Researcher: The site on the bacterial UPF0301 protein DaAHT2_1057 mixes hydrocarbon side chains with charged and polar groups. A binder has to cover the greasy parts without stripping water from polar groups that it leaves unpaired.

The target sequence is: MDSLQGQFLIATPQMSDPRFMETVIYLCAHNDEGAMGLIINQPLKDVQLEDIFRNAEIPLPSSPLGPVYLGGPVETSHVFVIYSVDYQIGNQLRVSSTISLTRDPRLFYDLAAGDGPQHYLVTLGYAGWGPGQLEAELSVDGWLVLPALDEIIFATPDHRKWRQAALAHGVDIGLFGSVSGSA

The starting minibinder, of 90 residues, is: SEKEEKEEDTYDTLIIGFAILRILLKGRGASDENLDMVRDIFRSLANTPYSLEHLAEVRKKLDELFESLGTDDPTLLFLRDYQYEVIDSQ

Predicted complex (target, then binder):
Amino acid sequence: MDSLQGQFLIATPQMSDPRFMETVIYLCAHNDEGAMGLIINQPLKDVQLEDIFRNAEIPLPSSPLGPVYLGGPVETSHVFVIYSVDYQIGNQLRVSSTISLTRDPRLFYDLAAGDGPQHYLVTLGYAGWGPGQLEAELSVDGWLVLPALDEIIFATPDHRKWRQAALAHGVDIGLFGSVSGSA
Amino acid sequence: SEKEEKEEDTYDTLIIGFAILRILLKGRGASDENLDMVRDIFRSLANTPYSLEHLAEVRKKLDELFESLGTDDPTLLFLRDYQYEVIDSQ
């Protein structure tokens, strides 16, 4: 299977794990050792991005701050940021032609100085798959794989991301895999 | 220099980790004493030049914090262990 890095994993109605129901994952890495991605549509209610700046005593950026997201159940005490490639930092992974991933804290200092990425999304935690695990979940239709769209990541209201990520490719995700015309 | 940049990155990594720890502790109702211990650690990192001796002091303060917390919360313990790993990799 070719790498799915830089694509969306969109939870289908077949997804039974409540942690992932109606989620959109941006897949940041996928290779023979496993996969890593960030849920982009689960904003945290009890953690604000301002809290990170204030608790680290870093000046608040002048630009408006977005939410902090629950990126997945793994390492939920750790920060991960995906962002537009107009910004470069030494400790980064180029995920696609338009998006990079970092956990380098200098990004926050650059945001404060007005030198950060034009678009970014901050998570606590990530979703991880061991060797072969993602491929097995795909074989039972838990996820729909579709090309990622930067507008869905950075510019779409969170409650609309699940349906719009699929609809942008002509798929009604709420009906995916449904064959029932009977009871 | 490249070495100085990596040492600065280490301290910045620890500072953000302690900021996250403080946020999580506030959400869990930790005492003001424990919250102050975290603040003092990250302020020490922000105001002290990099050295292995200072990192050893930070590690000791981290030990004292978690003894005071007395927690079995796996999220907090995982963050502690990550901070240890960052320190011990130096």

Modeller: Every structure here is computed, and every binding outcome is inferred from those models without any measurement.

Researcher: Binder I23 touches target V47, D51, I52 and N55, while binder F78 rests on target E75 and H78. In which direction does I23T+F78S push binding?

Modeller: Predicted binding stays about level. T23 keeps target V47 and D51 and hydrogen-bonds to N55, while S78 only grazes the target. Gains and losses may cancel. The parent sequence, meaning the best design so far, is unchanged.

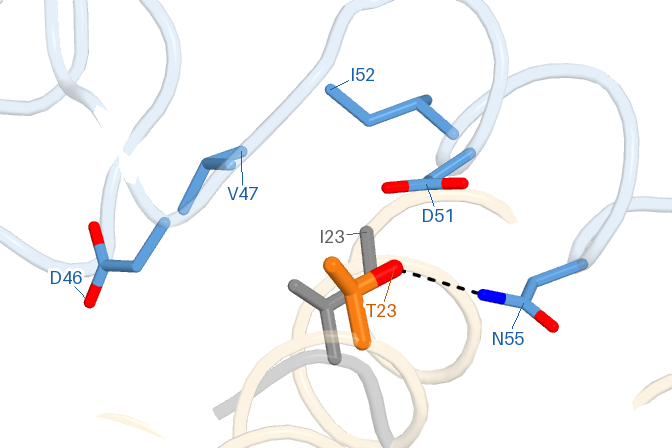
I23T is shown with the old side chain gray, the new one orange, and target V47, D51, I52 and N55 blue. Here and below, any dashes link polar atoms that lie close in one sampled model; the description keeps to bonds found in a majority of the models.

Researcher: Binder A19 sits against target N55 and A56, and binder Y82 against target H78. What happens to affinity with A19L+Y82W?

Modeller: Predicted affinity falls sharply, and no reliable binding pose emerges. Both side chains grow, so crowding is plausible, but neither can be blamed individually.

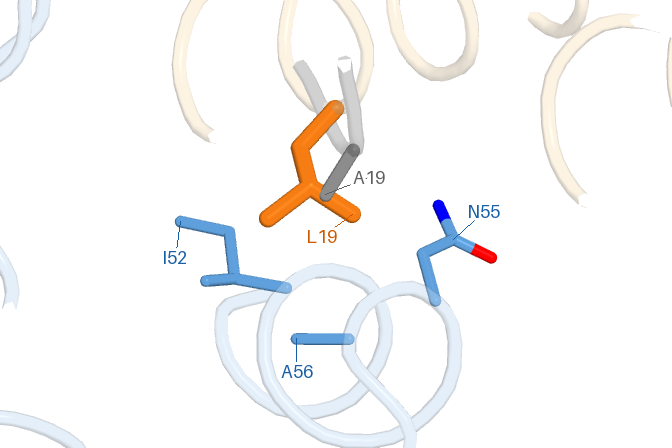
A19L is shown with target I52, N55 and A56.

Researcher: R43, on binder helix 2, forms a salt bridge with target E57. Is the R43K mutant better, worse or equivalent?

Modeller: Equivalent, by prediction. Lysine keeps the bridge, so either positive side chain seems to serve. The parent sequence retains arginine.

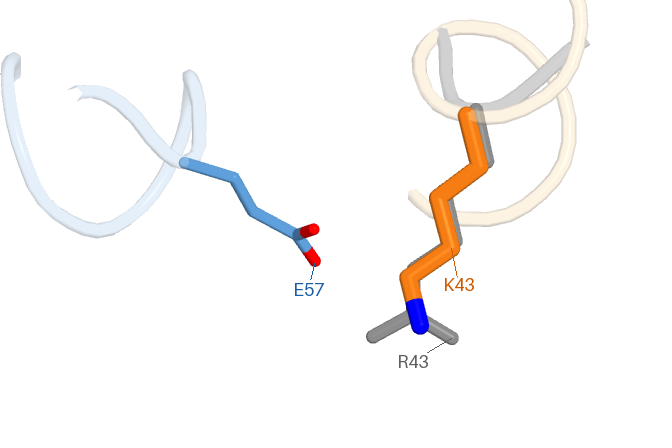
R43K is shown with target E57.

Researcher: Y82L alone replaces the helix 4 ring lying against target H78. Which way does binding move?

Modeller: Steeply downward in the prediction, with no dependable placement of the binder. Branched, nonpolar leucine may be a poor replacement for a flat ring beside histidine.

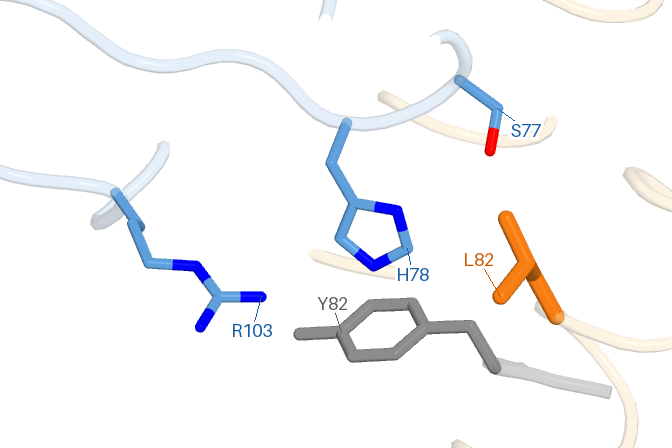
Y82L is shown with target S77, H78 and R103.

Researcher: Binder L79, also on helix 4, contacts target S77. Describe the change in affinity with L79Y.

Modeller: Predicted affinity drops a long way. The modelled complex is too uncertain to read, though tyrosine's hydroxyl may be hard to accommodate here.

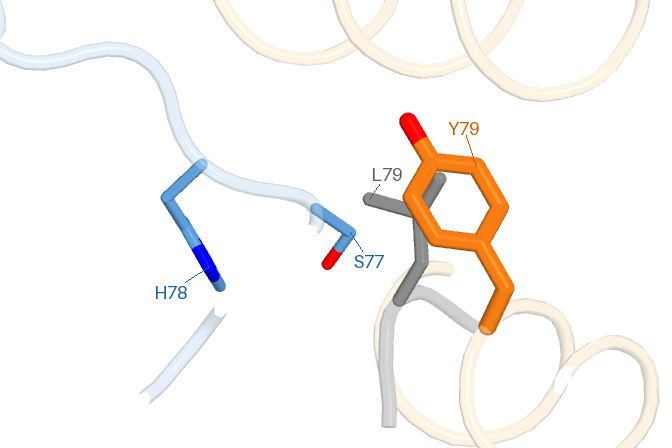
L79Y is shown with target S77 and H78.

Researcher: Binder E5 brushes target R106, and binder T75 leans on target S77. How does E5D+T75M rate?

Modeller: As a far worse predicted binder, without a trustworthy pose. The shorter acid, the longer methionine or both could be responsible.

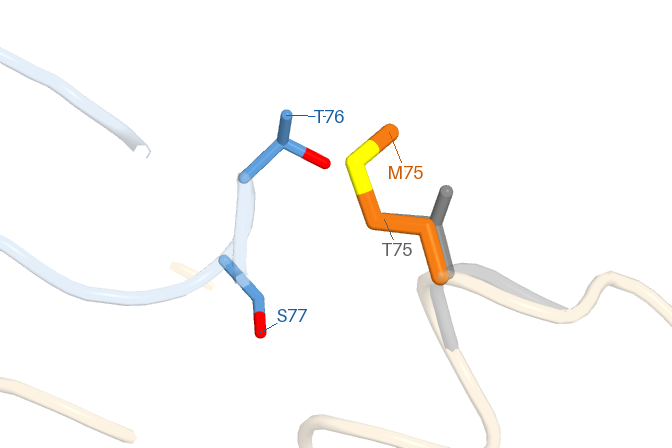
T75M is shown with target T76 and S77.

Researcher: I20, on binder helix 1, nestles among target I52, S77 and V79. Where does I20W send binding?

Modeller: Far downward, according to the prediction, and the docking becomes uncertain. The indole is probably too large for that space. The starting design is still the parent sequence.

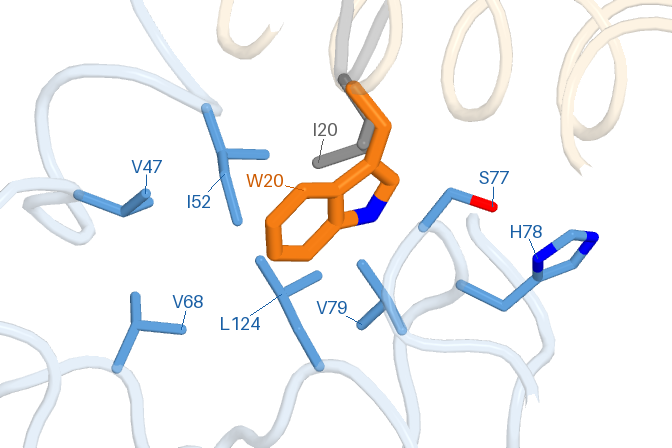
I20W is laid onto the earlier design's pose, with target V47, I52, S77, V79 and L124.

Researcher: Binder D9 forms a salt bridge with target R106 and lies near target D104. How does affinity respond to D9I?

Modeller: Predicted affinity rises, and this mutant becomes the parent sequence. I9 lies against target R106, and binder I16 gains target F108, although binder I20 and L24 lose some contacts. Removing repulsion from D104 and adding nonpolar surface probably outweigh the lost bridge.

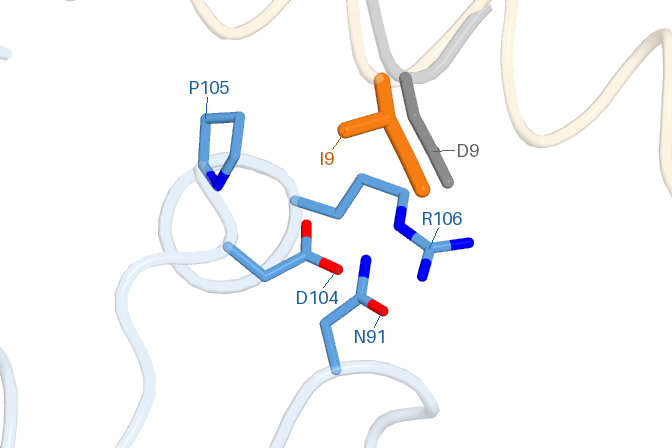
D9I is shown with target D104, P105 and R106.

Researcher: Binder I16 now touches target P105 and F108. Is I16V better, worse or equivalent?

Modeller: A worse binder in the model, so isoleucine stays. Valine reaches the same residues, but with one carbon fewer it presumably fills the space less snugly.

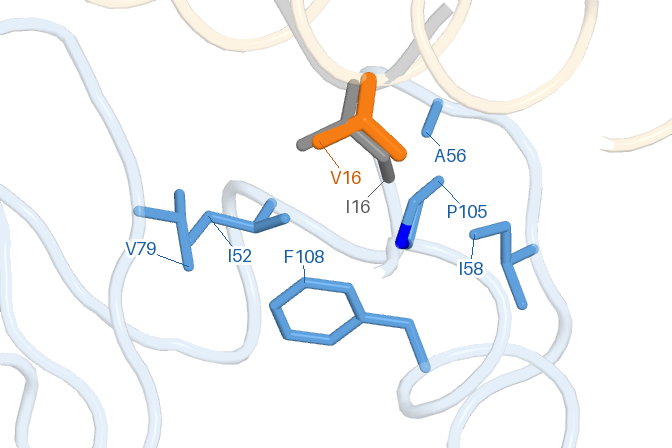
I16V is shown with target I52, P105 and F108.

Researcher: Binder G27 has no stable partner, while binder R43 pairs with target E57. In which direction does G27K+R43K push binding?

Modeller: Upward, as computed, and both substitutions carry forward. K27 meets target D46 and hydrogen-bonds to its backbone, binder K26 gains a hydrogen bond to target N55, and K43 has no consistent contact. Since R43K alone is neutral in the starting design, K27 is the likelier contributor, perhaps also by steadying helix 1.

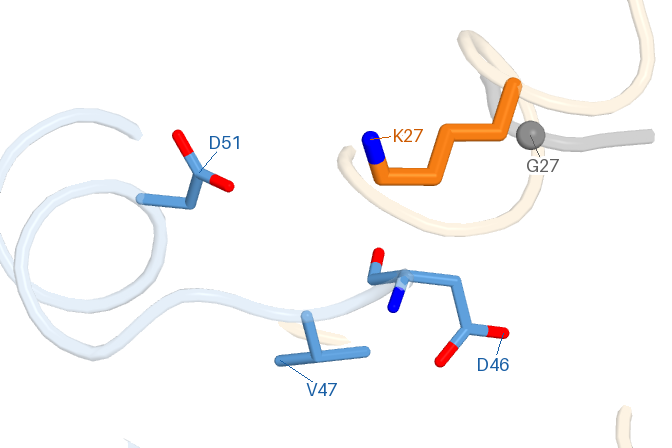
G27K is shown with target D46, V47 and D51.

Researcher: Binder D12 touches target P105 and Y109, hydrogen-bonding to the latter. Describe the effect of D12M on affinity.

Modeller: Predicted affinity increases, and M12 joins the parent sequence. It loses the hydrogen bond but lies across target P105, R106 and Y109, while binder I9 gains P105. A flexible nonpolar chain likely suits those rings better than a charge that is costly to bury.

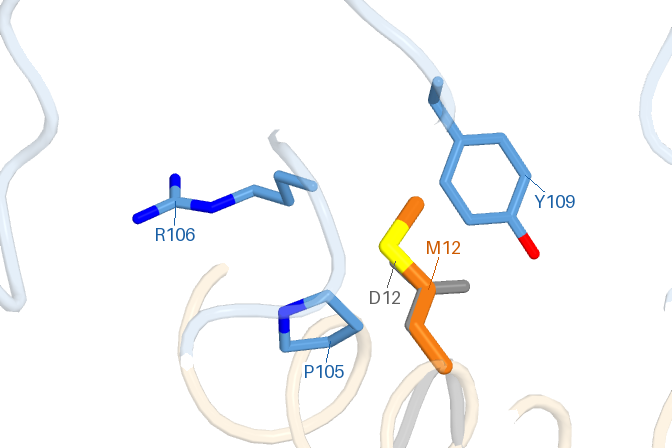
D12M is shown with target P105, R106 and Y109.

Researcher: Binder L79 now meets target S77 through both packing and a backbone hydrogen bond. How do you rate L79F?

Modeller: A better predicted binder, and it is kept. F79 covers target T76 and S77, while binder I16 gains target I52 and binder I20 gains target L124. The ring may seat the whole interface better. That points to the hydroxyl as tyrosine's problem, although the parent sequences differ.

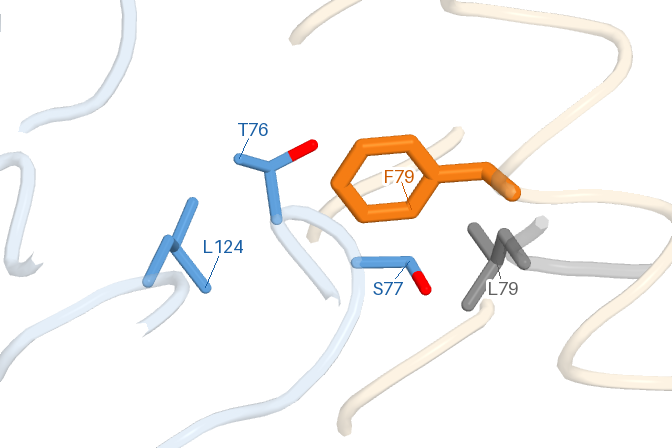
L79F is shown with target T76, S77 and L124.

Researcher: Next door, binder F78 lies on target E75, T76 and S77. Which way does F78S alone move binding?

Modeller: Upward in the prediction, so the parent sequence takes S78. It makes a backbone hydrogen bond to target S77, and shedding the ring may let this polar loop settle closer. The level result with I23T+F78S could reflect either T23 or the different background.

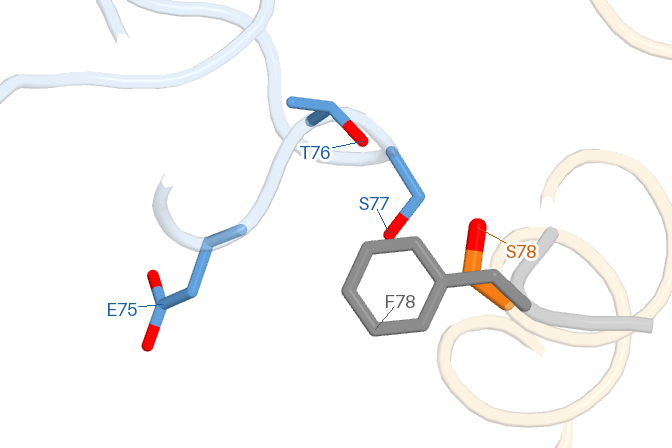
F78S is shown with target E75, T76 and S77.

Researcher: Binder I23 still touches target V47, D51, I52 and N55, and binder E85 skims target H78. What does I23V+E85D do to affinity?

Modeller: Predicted affinity holds steady, and neither substitution is kept. V23 loses target I52 and D85 has no lasting contact, suggesting some tolerance for trimming here.

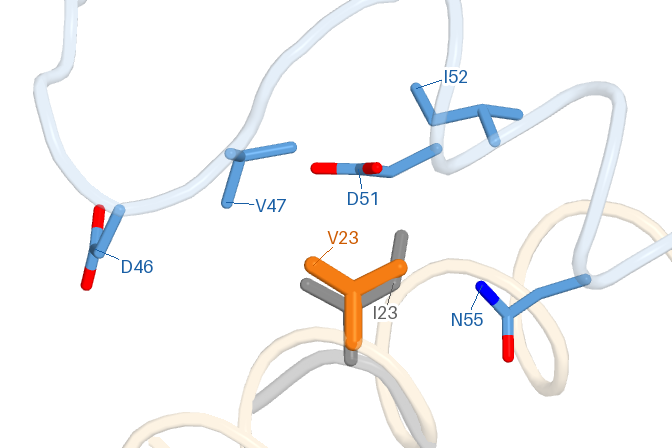
I23V is shown with target V47, D51, I52 and N55.

Researcher: Binder S78 has that backbone hydrogen bond to target S77. Is S78L better, worse or equivalent?

Modeller: Equivalent as modelled, so serine stays. Leucine trades the bond for packing against target T76 and S77. The benefit of F78S may therefore owe more to removing phenylalanine than to serine itself.

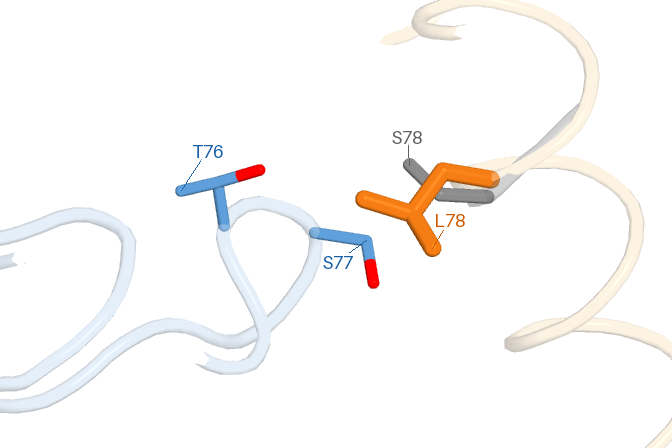
S78L is shown with target T76 and S77.

Researcher: R22, on binder helix 1, hydrogen-bonds to target N55. Where does R22S take binding?

Modeller: Nowhere much, by prediction, and R22 remains. Serine also bonds to N55, so arginine's length and charge seem dispensable. Elsewhere, binder I20 gains target V47, while binder F42 and K43 lose target E57.

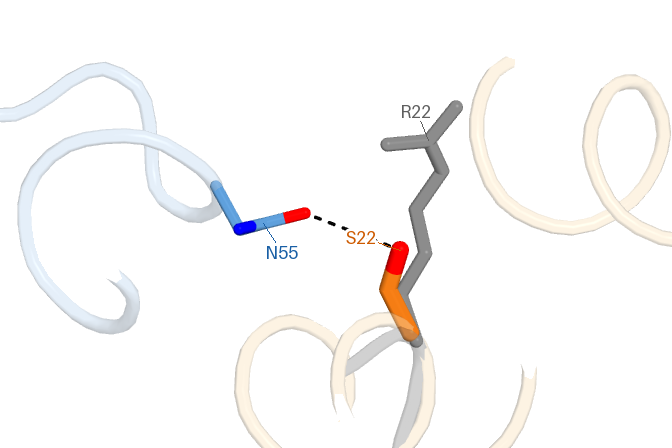
R22S is shown with target N55.

Researcher: Binder Y82 rests against target S77 and H78. Describe the change in affinity with Y82H.

Modeller: Predicted affinity is about the same, and tyrosine stays. H82 sits against target H78 and hydrogen-bonds to it and to the S77 backbone. Set beside Y82L, this suggests that a flat ring with a polar group suits the position.

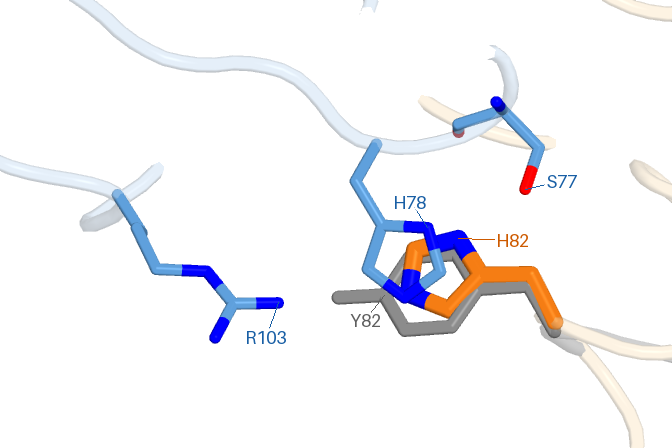
Y82H is shown with target S77, H78 and R103.

Researcher: On helix 2 of the parent sequence, F42 touches target E57, and K43 now forms a salt bridge with it. How does F42I+K43R rate?

Modeller: As a better predicted binder, and both are kept. I42 contacts target A56, while R43 lies along target E57 and preserves the bridge. The earlier equivalence of lysine and arginine hints that isoleucine's fit matters more, but no mutant isolates it.

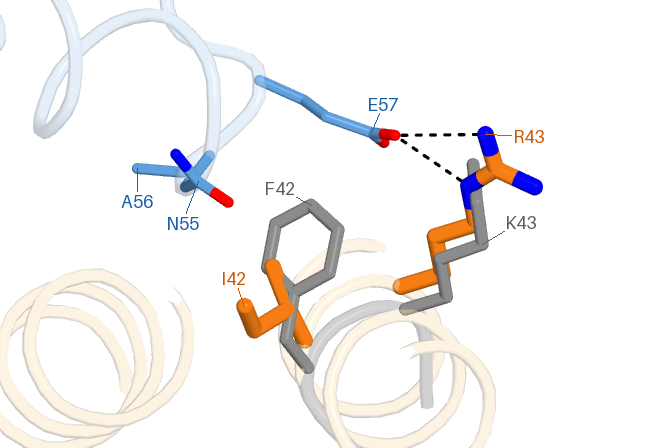
F42I+K43R is shown with target N55, A56 and E57.

Researcher: Which design is best overall?

Modeller: The one carrying D9I+D12M+G27K+F42I+F78S+L79F, with position 43 back to arginine. It is predicted to bind far better than the start, and its interface is confidently modelled.

Its sequence is: SEKEEKEEITYMTLIIGFAILRILLKKRGASDENLDMVRDIIRSLANTPYSLEHLAEVRKKLDELFESLGTDDPTLLSFRDYQYEVIDSQ

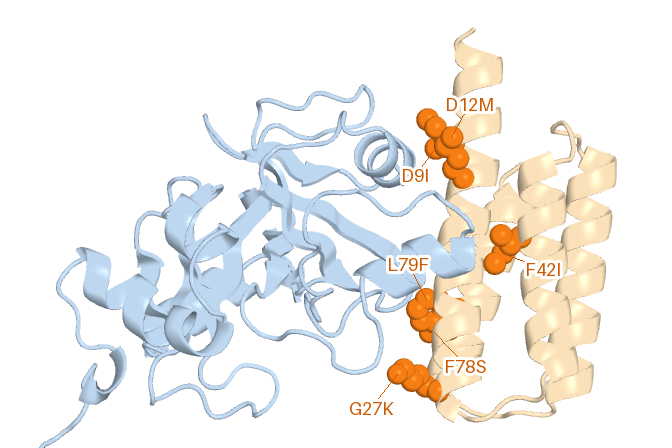
The whole final complex is shown with the target pale blue, the binder pale orange, and side chains that differ from the start as orange spheres.

Researcher: What does this target want from a binder?

Modeller: The predictions favor a nonpolar face on helix 1. Binder I9 and M12 cover the patch around target P105 and R106, while I16, I20 and I23 gather around target I52. Polar partners flank that face: binder R22 for target N55, K27 for target D46, and a positive residue at 43 for target E57, beside an aliphatic I42. On helix 4, they favor serine or leucine at 78, phenylalanine at 79, and tyrosine or histidine at 82, all facing the target's S77 region.

They argue against aspartate at binder positions 9 and 12, valine at 16, tryptophan at 20, tyrosine at 79 and leucine at 82. A19L+Y82W and E5D+T75M are also disfavored, though only as pairs.